# Reworking an antibody against ribosomal protein bS16

A lysine at the end of a helix offers a positive charge to any antibody that approaches this site. It belongs to our target, small ribosomal subunit protein bS16 from Wigglesworthia glossinidia brevipalpis.

Target sequence: MVIIRLSRKGSKNKPFYQIVASDNRKPRDGKFIEKLGFFNPISIEKSKKIFIKTDRINLWMSKGAKLSDRVKNLLHKYKK

Starting antibody Fv: VH: EVQLVQSGAEVKKPGESLKISCKGSGYTFTFYVIGWVRQMPGKGLEWMGDILPYYDVKTYSEKFKVQVTISADKSISTAYLQWSSLKASDTAMYYCARMDYKRNGDNILAFNYWGQGTLVTVSS VL: DIVMTQTPLSLSVTPGQPASISCRSSQSLLFFFGNTQLHWYLQKPGQSPQLLIYKVSNRASGVPDRFSGSGSGTDFTLKISRVEAEDVGVYYCSQHYFASLTFGQGTKVEIK

This is the structural model for those sequences.
């Protein structure tokens, strides 16, 4: 099963996330199938705060991928 | 010039197996979803399921998920629709179709390229 | 599954006159990013289906501007401003909402 989730990339005090499609049957190896964007929670500038490849998210969801709760919340907050 | 070329018409008896094919050319086959659509004689269109070959990800209509198998062979750019045991009610035209991938930055989850169809006749 | 209901199922039109086909979904098709995957296809006699309108209102390549689509949520409409002989065939709406993909029953358009 494919899940669209956040993958932490930043340092301890500077969080930065990639939005990724990943196969949840292969737990905890850090690998993902495809990068779908990023979320930088500490950025003030909107263009550097969040970026979403909406076409890829739509495609993965059309193939049965599920959104993690954090990604659902991001999409509701920053995208409609 | 995207093309989808399907295998030829089939005449079968109930209980026989069948595998029909759809060969894509003029594009990068593995990057695009290929779907299968049934049209029974004199009836409308029914989506059966599809495959994204790059990841071997399959989605089936609830109606068809136990009746057919969808697959692809990436090495020859070909998608397949397969029955293990045909029924007379499987008599229909079967189309393969490719989703249009990129328009205006969003995926267009619509079938913009269609094969010519494969007529399958199942009669006792 | 999401049921797509077309009306009318058959339409006989005098050449040069307008035609309108309704498509209703059993639930809202509103999706993230304003991305409503509601499409219209035309299947001419003896041919494979062809994409006519994608994402509610966008004409596919080569489709004349006499074809237009509109609607939102659950109610969608295809209009042909002036029907021509080449427009004969069966029109299908379809939706792709999450992993669901369904077609309407079809609307047969004939010339009177």
């Amino acid at each position: 099963m494919v899940i669209i989730r956040l993958s932490r990339k930043g340092s301890k005090n500077k969080p930065f996330y990639q939005i990724v499609a990943s196969d949840n049957r292969k737990p905890r190896d850090g690998k993902f199938i495809e990068k779908l964007g990023f979320f930088n929670p500490i950025s003030i500038e909107k263009s550097k705060k969040i970026f979403i490849k909406t076409d890829r998210i739509n495609l993965w969801m059309s193939k049965g991928a599920k959104l993690s709760d954090r990604v659902k919340n991001l999409l509701h907050k920053y995208k409609k | 010039e995207v093309q989808l070329v399907q295998s030829g018409a089939e005449v079968k008896k109930p209980g026989e197996s069948l595998k029909i094919s759809c060969k894509g050319s003029g594009y990068t086959f593995t990057f695009y979803v290929i779907g299968w659509v049934r049209q029974m004689p004199g009836k409308g269109l029914e989506w059966m399921g599809d495959i994204l070959p790059y990841y071997d990800v399959k989605t089936y209509s609830e109606k068809f998920k136990v009746q057919v198998t969808i697959s692809a062979d990436k090495s020859i750019s070909t998608a397949y629709l397969q029955w293990s045991s045909l029924k007379a009610s499987d008599t229909a035209m079967y189309y393969c179709a490719r989703m249009d991938y990129k328009r205006n930055g969003d995926n267009i989850l619509a079938f913009n390229y269609w094969g010519q169809g494969t007529l399958v006749t199942v009669s006792s | 599954d999401i049921v797509m209901t077309q009306t009318p199922l058959s339409l006989s039109v005098t050449p040069g006159q307008p035609a309108s086909i309704s498509c209703r979904s059993s639930q809202s098709l509103l999706f993230f990013f304003g991305n409503t995957q509601l499409h219209w296809y035309l299947q001419k006699p003896g041919q494979s289906p062809q994409l006519l309108i994608y994402k509610v209102s966008n004409r596919a390549s080569g489709v004349p501007d006499r074809f237009s689509g509109s609607g939102s949520g659950t109610d969608f409409t295809l209009k042909i401003s002036r029907v021509e002989a080449e427009d004969v065939g069966v029109y299908y709406c379809s939706q792709h909402y999450f992993a669901s993909l369904t077609f309407g029953q079809g609307t047969k358009v004939e010339i009177k």

HC and LC mark the antibody's heavy and light chains, numbered sequentially rather than by an antibody scheme. Residues without a chain label belong to the target. Every structure and binding effect here is a computational prediction, not a measurement. Each variant is compared with the working design, the best one so far.

## LC G34T and LC N35L

Q: LC G34 has no steady target contact, and LC N35 only grazes N58. If we make LC G34T and LC N35L, do we lose affinity?

A: Yes, predicted affinity falls sharply, so we keep the starting design. No reliable binding arrangement emerges, and this pair alone cannot tell us which replacement is responsible.

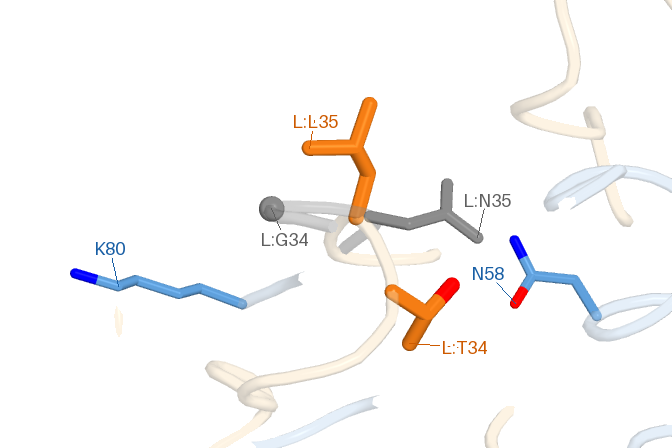
LC G34T and LC N35L are overlaid on the earlier pose near N58 and K80, with old side chains gray, new ones orange and target residues blue. In every panel, a dashed line is a polar contact in that particular model; the text follows the consensus of the predictions, so the two can differ.

## HC V33L and HC Y101L

Q: HC V33 brushes L59 and K63, while HC Y101 rests against L59. Would HC V33L with HC Y101L be a gain or a loss for binding?

A: A large predicted loss, and neither is kept. The antibody cannot be placed with confidence. Extra bulk at HC 33 or the missing ring at HC 101 could be the cause.

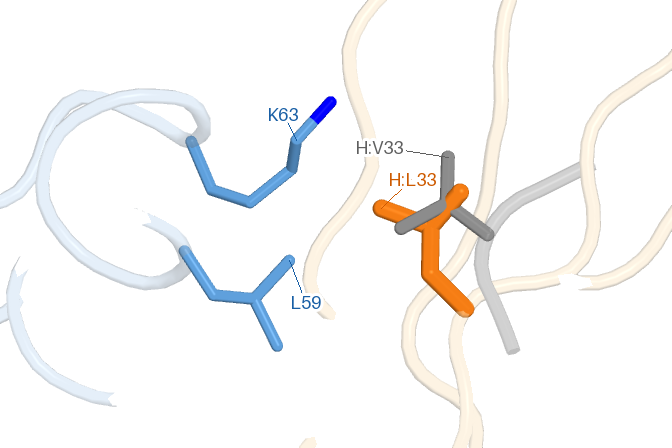
HC V33L is shown with L59 and K63.

## HC N107S

Q: HC N107 lies against D55 and hydrogen-bonds to its backbone. Does HC N107S hurt binding?

A: No, predicted binding is essentially unchanged, and the working design stays as it is. Serine gives up the hydrogen bond but touches both D55 and N58, which may be an even trade.

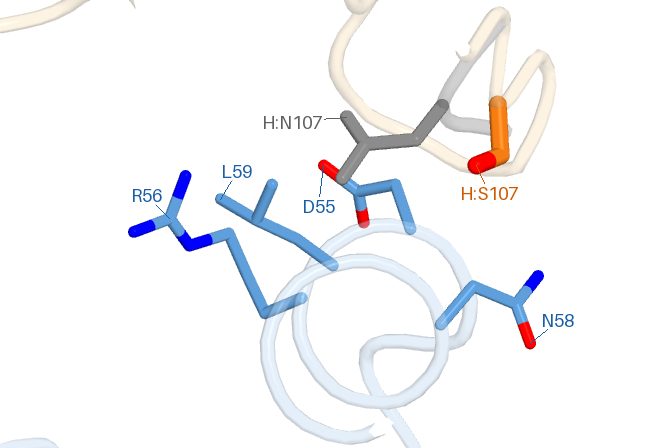
HC N107S is shown with D55, R56, N58 and L59.

## HC Y101L and LC F98W

Q: HC Y101 contacts L59, and LC F98 contacts M61. Does combining HC Y101L with LC F98W strengthen binding?

A: No, predicted binding gets much weaker, with no dependable pose, and we drop both. HC Y101L now appears in two losing pairs. That suggests the tyrosine matters, although the bulkier tryptophan could do its own damage.

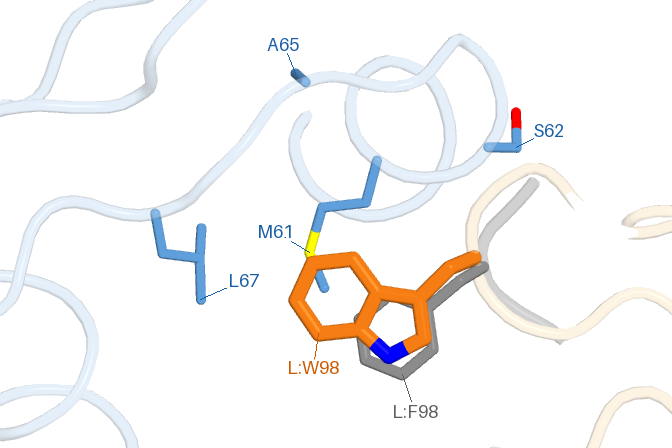
LC F98W is shown with M61, S62, A65 and L67.

## LC G34E

Q: LC G34 makes no lasting contact with the target. What is the net effect of LC G34E alone?

A: A large net loss in predicted binding, so glycine stays. The modelled complex is too uncertain to read contacts from. Glycine allows backbone shapes that other residues resist, and a loop needing such a shape would also explain the result with LC G34T.

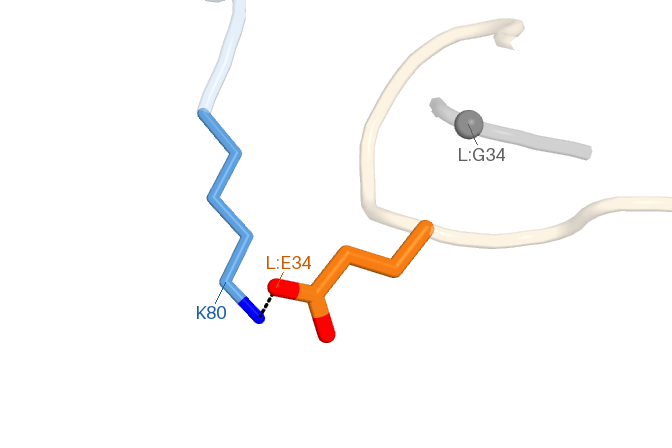
LC G34E is shown with K80.

## HC D50N

Q: HC D50 forms a salt bridge with K63, the lysine at the helix's end. If we make HC D50N, do we lose affinity?

A: Yes, computed affinity falls steeply, and we keep aspartate. The variant finds no convincing pose. Asparagine is nearly the same size but neutral, so the negative charge is probably what counts.

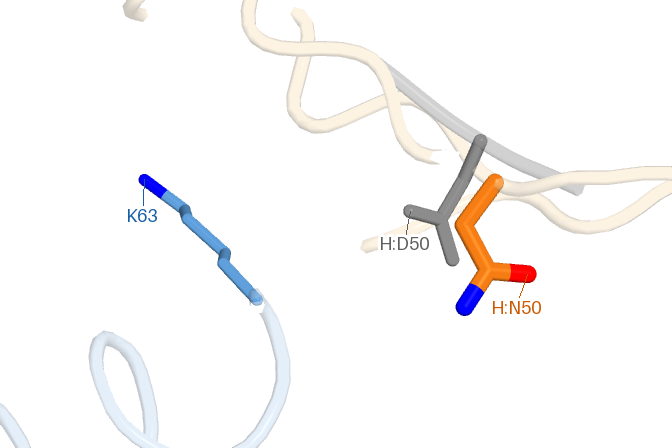
HC D50N is shown with K63.

## LC F98G

Q: LC F98 leans on M61. Would LC F98G be a gain or a loss for binding?

A: A predicted gain, and this becomes the working design. Glycine only skims M61 and S62, but HC N107 gains a hydrogen bond to N58 and LC F33 reaches I57. Removing the ring may let other loops settle closer, which also fits the loss in the variant carrying tryptophan here.

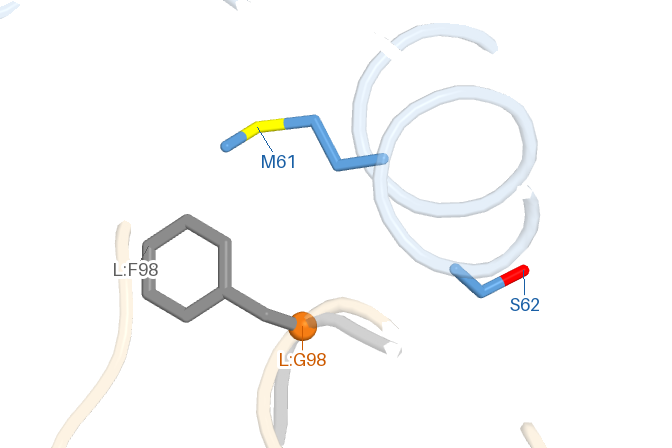
LC F98G is shown with M61 and S62.

## HC Y54K and HC N107S

Q: HC Y54 has no steady target contact, while HC N107 now touches D55 and N58 and hydrogen-bonds to the latter. Does HC Y54K with HC N107S hurt binding?

A: No, it is predicted to help, and both are carried forward. Serine preserves those contacts, lysine makes no stable ones, and HC L109 gains contact with S62. The serine's earlier neutral result hints at a role for lysine, but the background has changed, so neither gets sole credit.

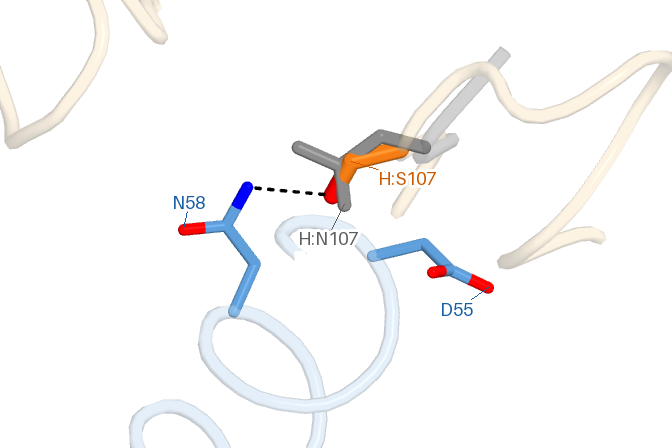
HC N107S is shown with D55 and N58.

## HC L109M

Q: HC L109 sits against S62. Does HC L109M strengthen binding?

A: No, predicted binding gets weaker, so leucine stays. Methionine touches N58 as well as S62, so the contacts do not explain the decline. Its more flexible chain may cost more to hold still.

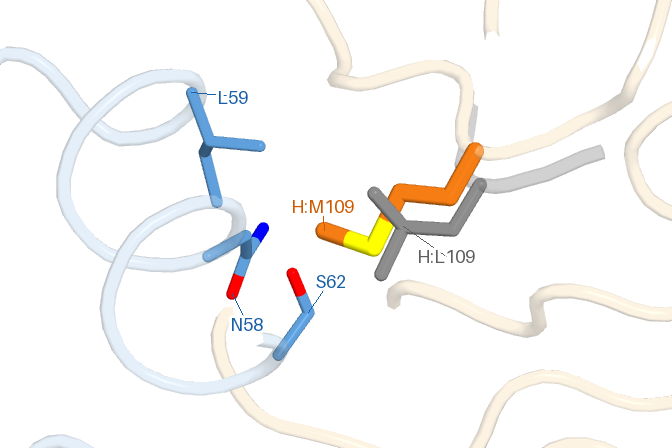
HC L109M is shown with N58, L59 and S62.

## HC V33F

Q: HC V33 lies just within reach of L59 and K63. What is the net effect of HC V33F?

A: A large net loss in modelled binding, and valine stays. Phenylalanine presses on W60 and K63, and the antibody shifts. HC Y55 loses W60, while HC V57 trades W60 and K63 for V2. HC L109 picks up K63, and LC F32 gains a backbone hydrogen bond with N58. The space probably suits a small residue, consistent with the earlier pair containing HC V33L.

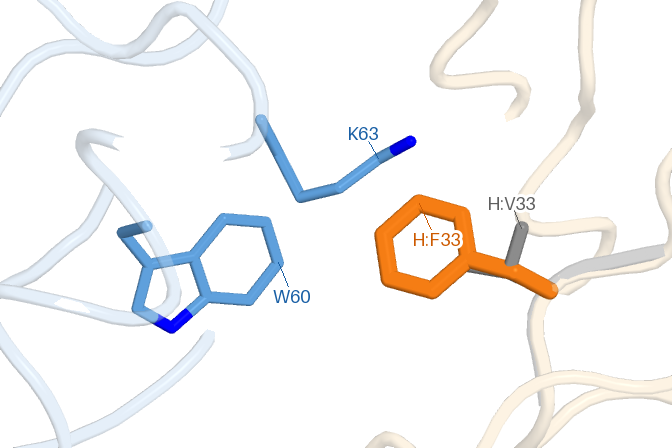
HC V33F is shown with W60 and K63, with the old binder overlaid on the new pose.

## HC S107A and LC F31L

Q: HC S107 touches D55 and N58 and hydrogen-bonds to N58, while LC F31 covers M61. If we make HC S107A and LC F31L, do we lose affinity?

A: Yes, predicted affinity drops a long way, and neither is kept. No trustworthy pose remains. Losing the hydroxyl, the aromatic ring or both could account for it.

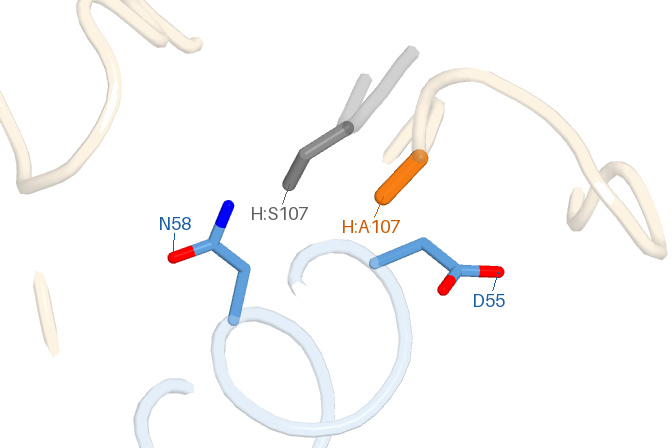
HC S107A is shown with D55 and N58.

## HC F31D and LC N35P

Q: HC F31 has no consistent target contact, and LC N35 grazes N58. Would HC F31D with LC N35P be a gain or a loss?

A: A gain in predicted binding, and both join the working design. Their own contacts are much as before, but LC F33 exchanges N58 for I52. Proline may stiffen that loop usefully, and aspartate may suit this lysine-rich target from a distance. We cannot separate their contributions.

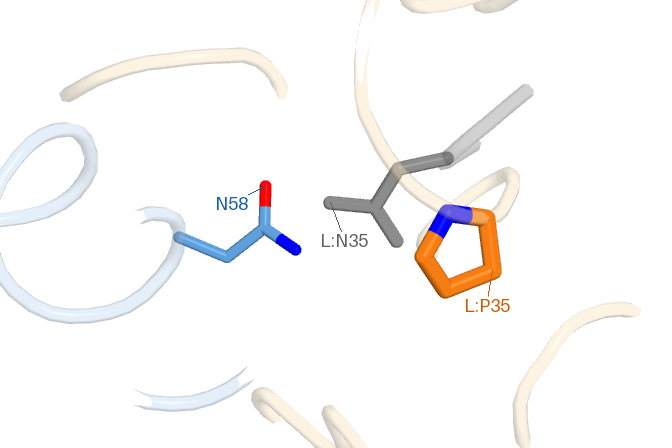
LC N35P is shown with N58.

## HC Y55L

Q: HC Y55 nestles against the target's I33 and W60. Does HC Y55L hurt binding?

A: Yes, it badly hurts predicted binding, so tyrosine stays. Leucine touches the same two residues, leaving the loss unexplained by contact partners alone. A broad, flat ring may fit beside W60 better than a branched chain.

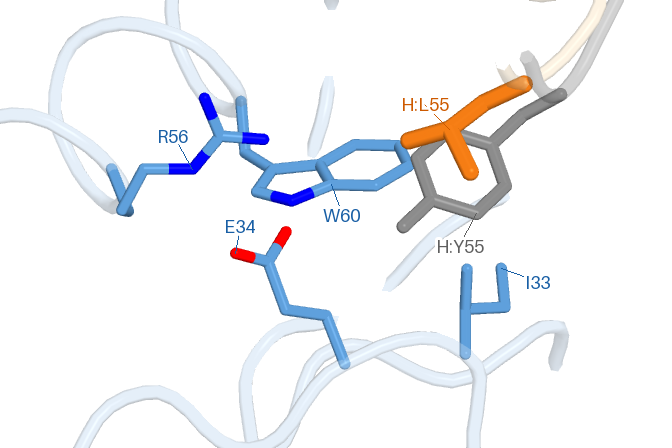
HC Y55L is shown with I33, E34, R56 and W60.

## HC V57D and HC R103N

Q: HC V57 rests on W60 and K63, and HC R103 makes a backbone hydrogen bond with D55. Does HC V57D with HC R103N strengthen binding?

A: No, computed binding gets far weaker, and we drop both. Aspartate keeps valine's partners and adds a salt bridge and a backbone hydrogen bond with K63. However, HC N103 scarcely reaches D55, and LC F33 swaps I52 back for N58. The cost of stripping water from a charge beside W60, or of losing the D55 bond, may outweigh the additions.

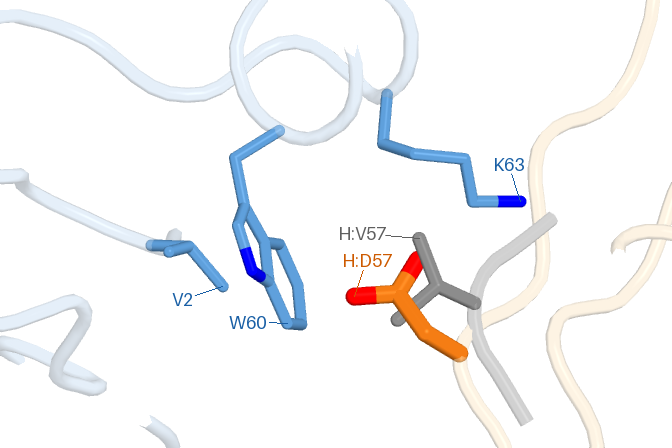
HC V57D is shown with V2, W60 and K63.

## LC F33Q

Q: LC F33 fits among I52, T54, I57, L75 and K79. What is the net effect of LC F33Q?

A: A large net loss in predicted binding, so phenylalanine stays. Glutamine keeps I57 and L75 and adds M61, but loses the rest. Its polar amide is probably a poor match for this largely hydrophobic patch.

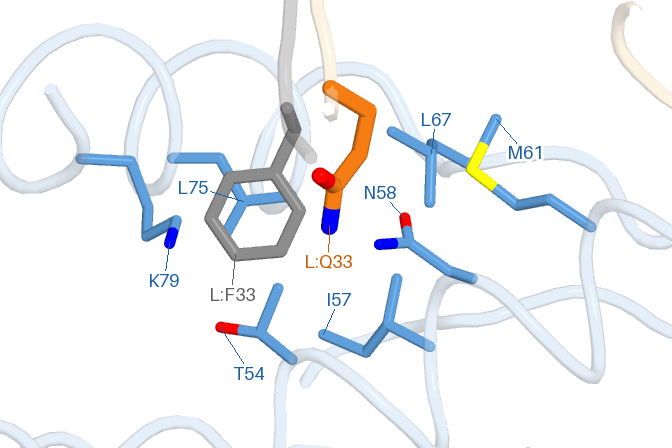
LC F33Q is shown with T54, I57, N58, M61, L67, L75 and K79.

## The resulting design

The best design overall carries HC F31D, HC Y54K, HC N107S, LC N35P and LC F98G. It is predicted to bind far better than the start, with moderate confidence in the modelled interface.

Final sequence: VH: EVQLVQSGAEVKKPGESLKISCKGSGYTFTDYVIGWVRQMPGKGLEWMGDILPKYDVKTYSEKFKVQVTISADKSISTAYLQWSSLKASDTAMYYCARMDYKRNGDSILAFNYWGQGTLVTVSS VL: DIVMTQTPLSLSVTPGQPASISCRSSQSLLFFFGPTQLHWYLQKPGQSPQLLIYKVSNRASGVPDRFSGSGSGTDFTLKISRVEAEDVGVYYCSQHYGASLTFGQGTKVEIK

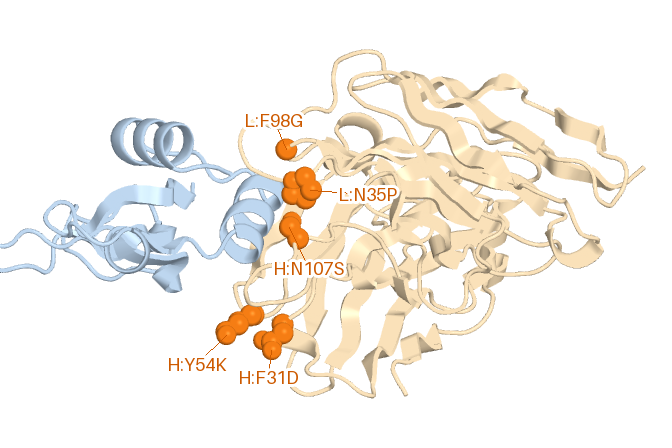
The whole final complex shows the target in pale blue, the antibody in pale orange and side chains that differ from the start as orange spheres.

## What bS16 wants from a binder

The predictions favor a negative charge at HC 50 facing K63, an aromatic ring at HC 55 against I33 and W60, and another at LC 33 in the patch around I52, I57 and L75. Single replacements support each of these, as well as leucine over methionine at HC 109.

Paired replacements give less certain support for rings at HC 101 over L59 and LC 31 over M61, a nonpolar residue at HC 57, and arginine at HC 103. Beside D55 and N58, HC 107 accepts either serine or asparagine.

The predictions also favor leaving room, with glycine at LC 34 and LC 98 and valine at HC 33. They argue against adding bulk at those positions, neutralizing the partner of K63, or trading the rings at HC 55 and LC 33 for branched or polar side chains.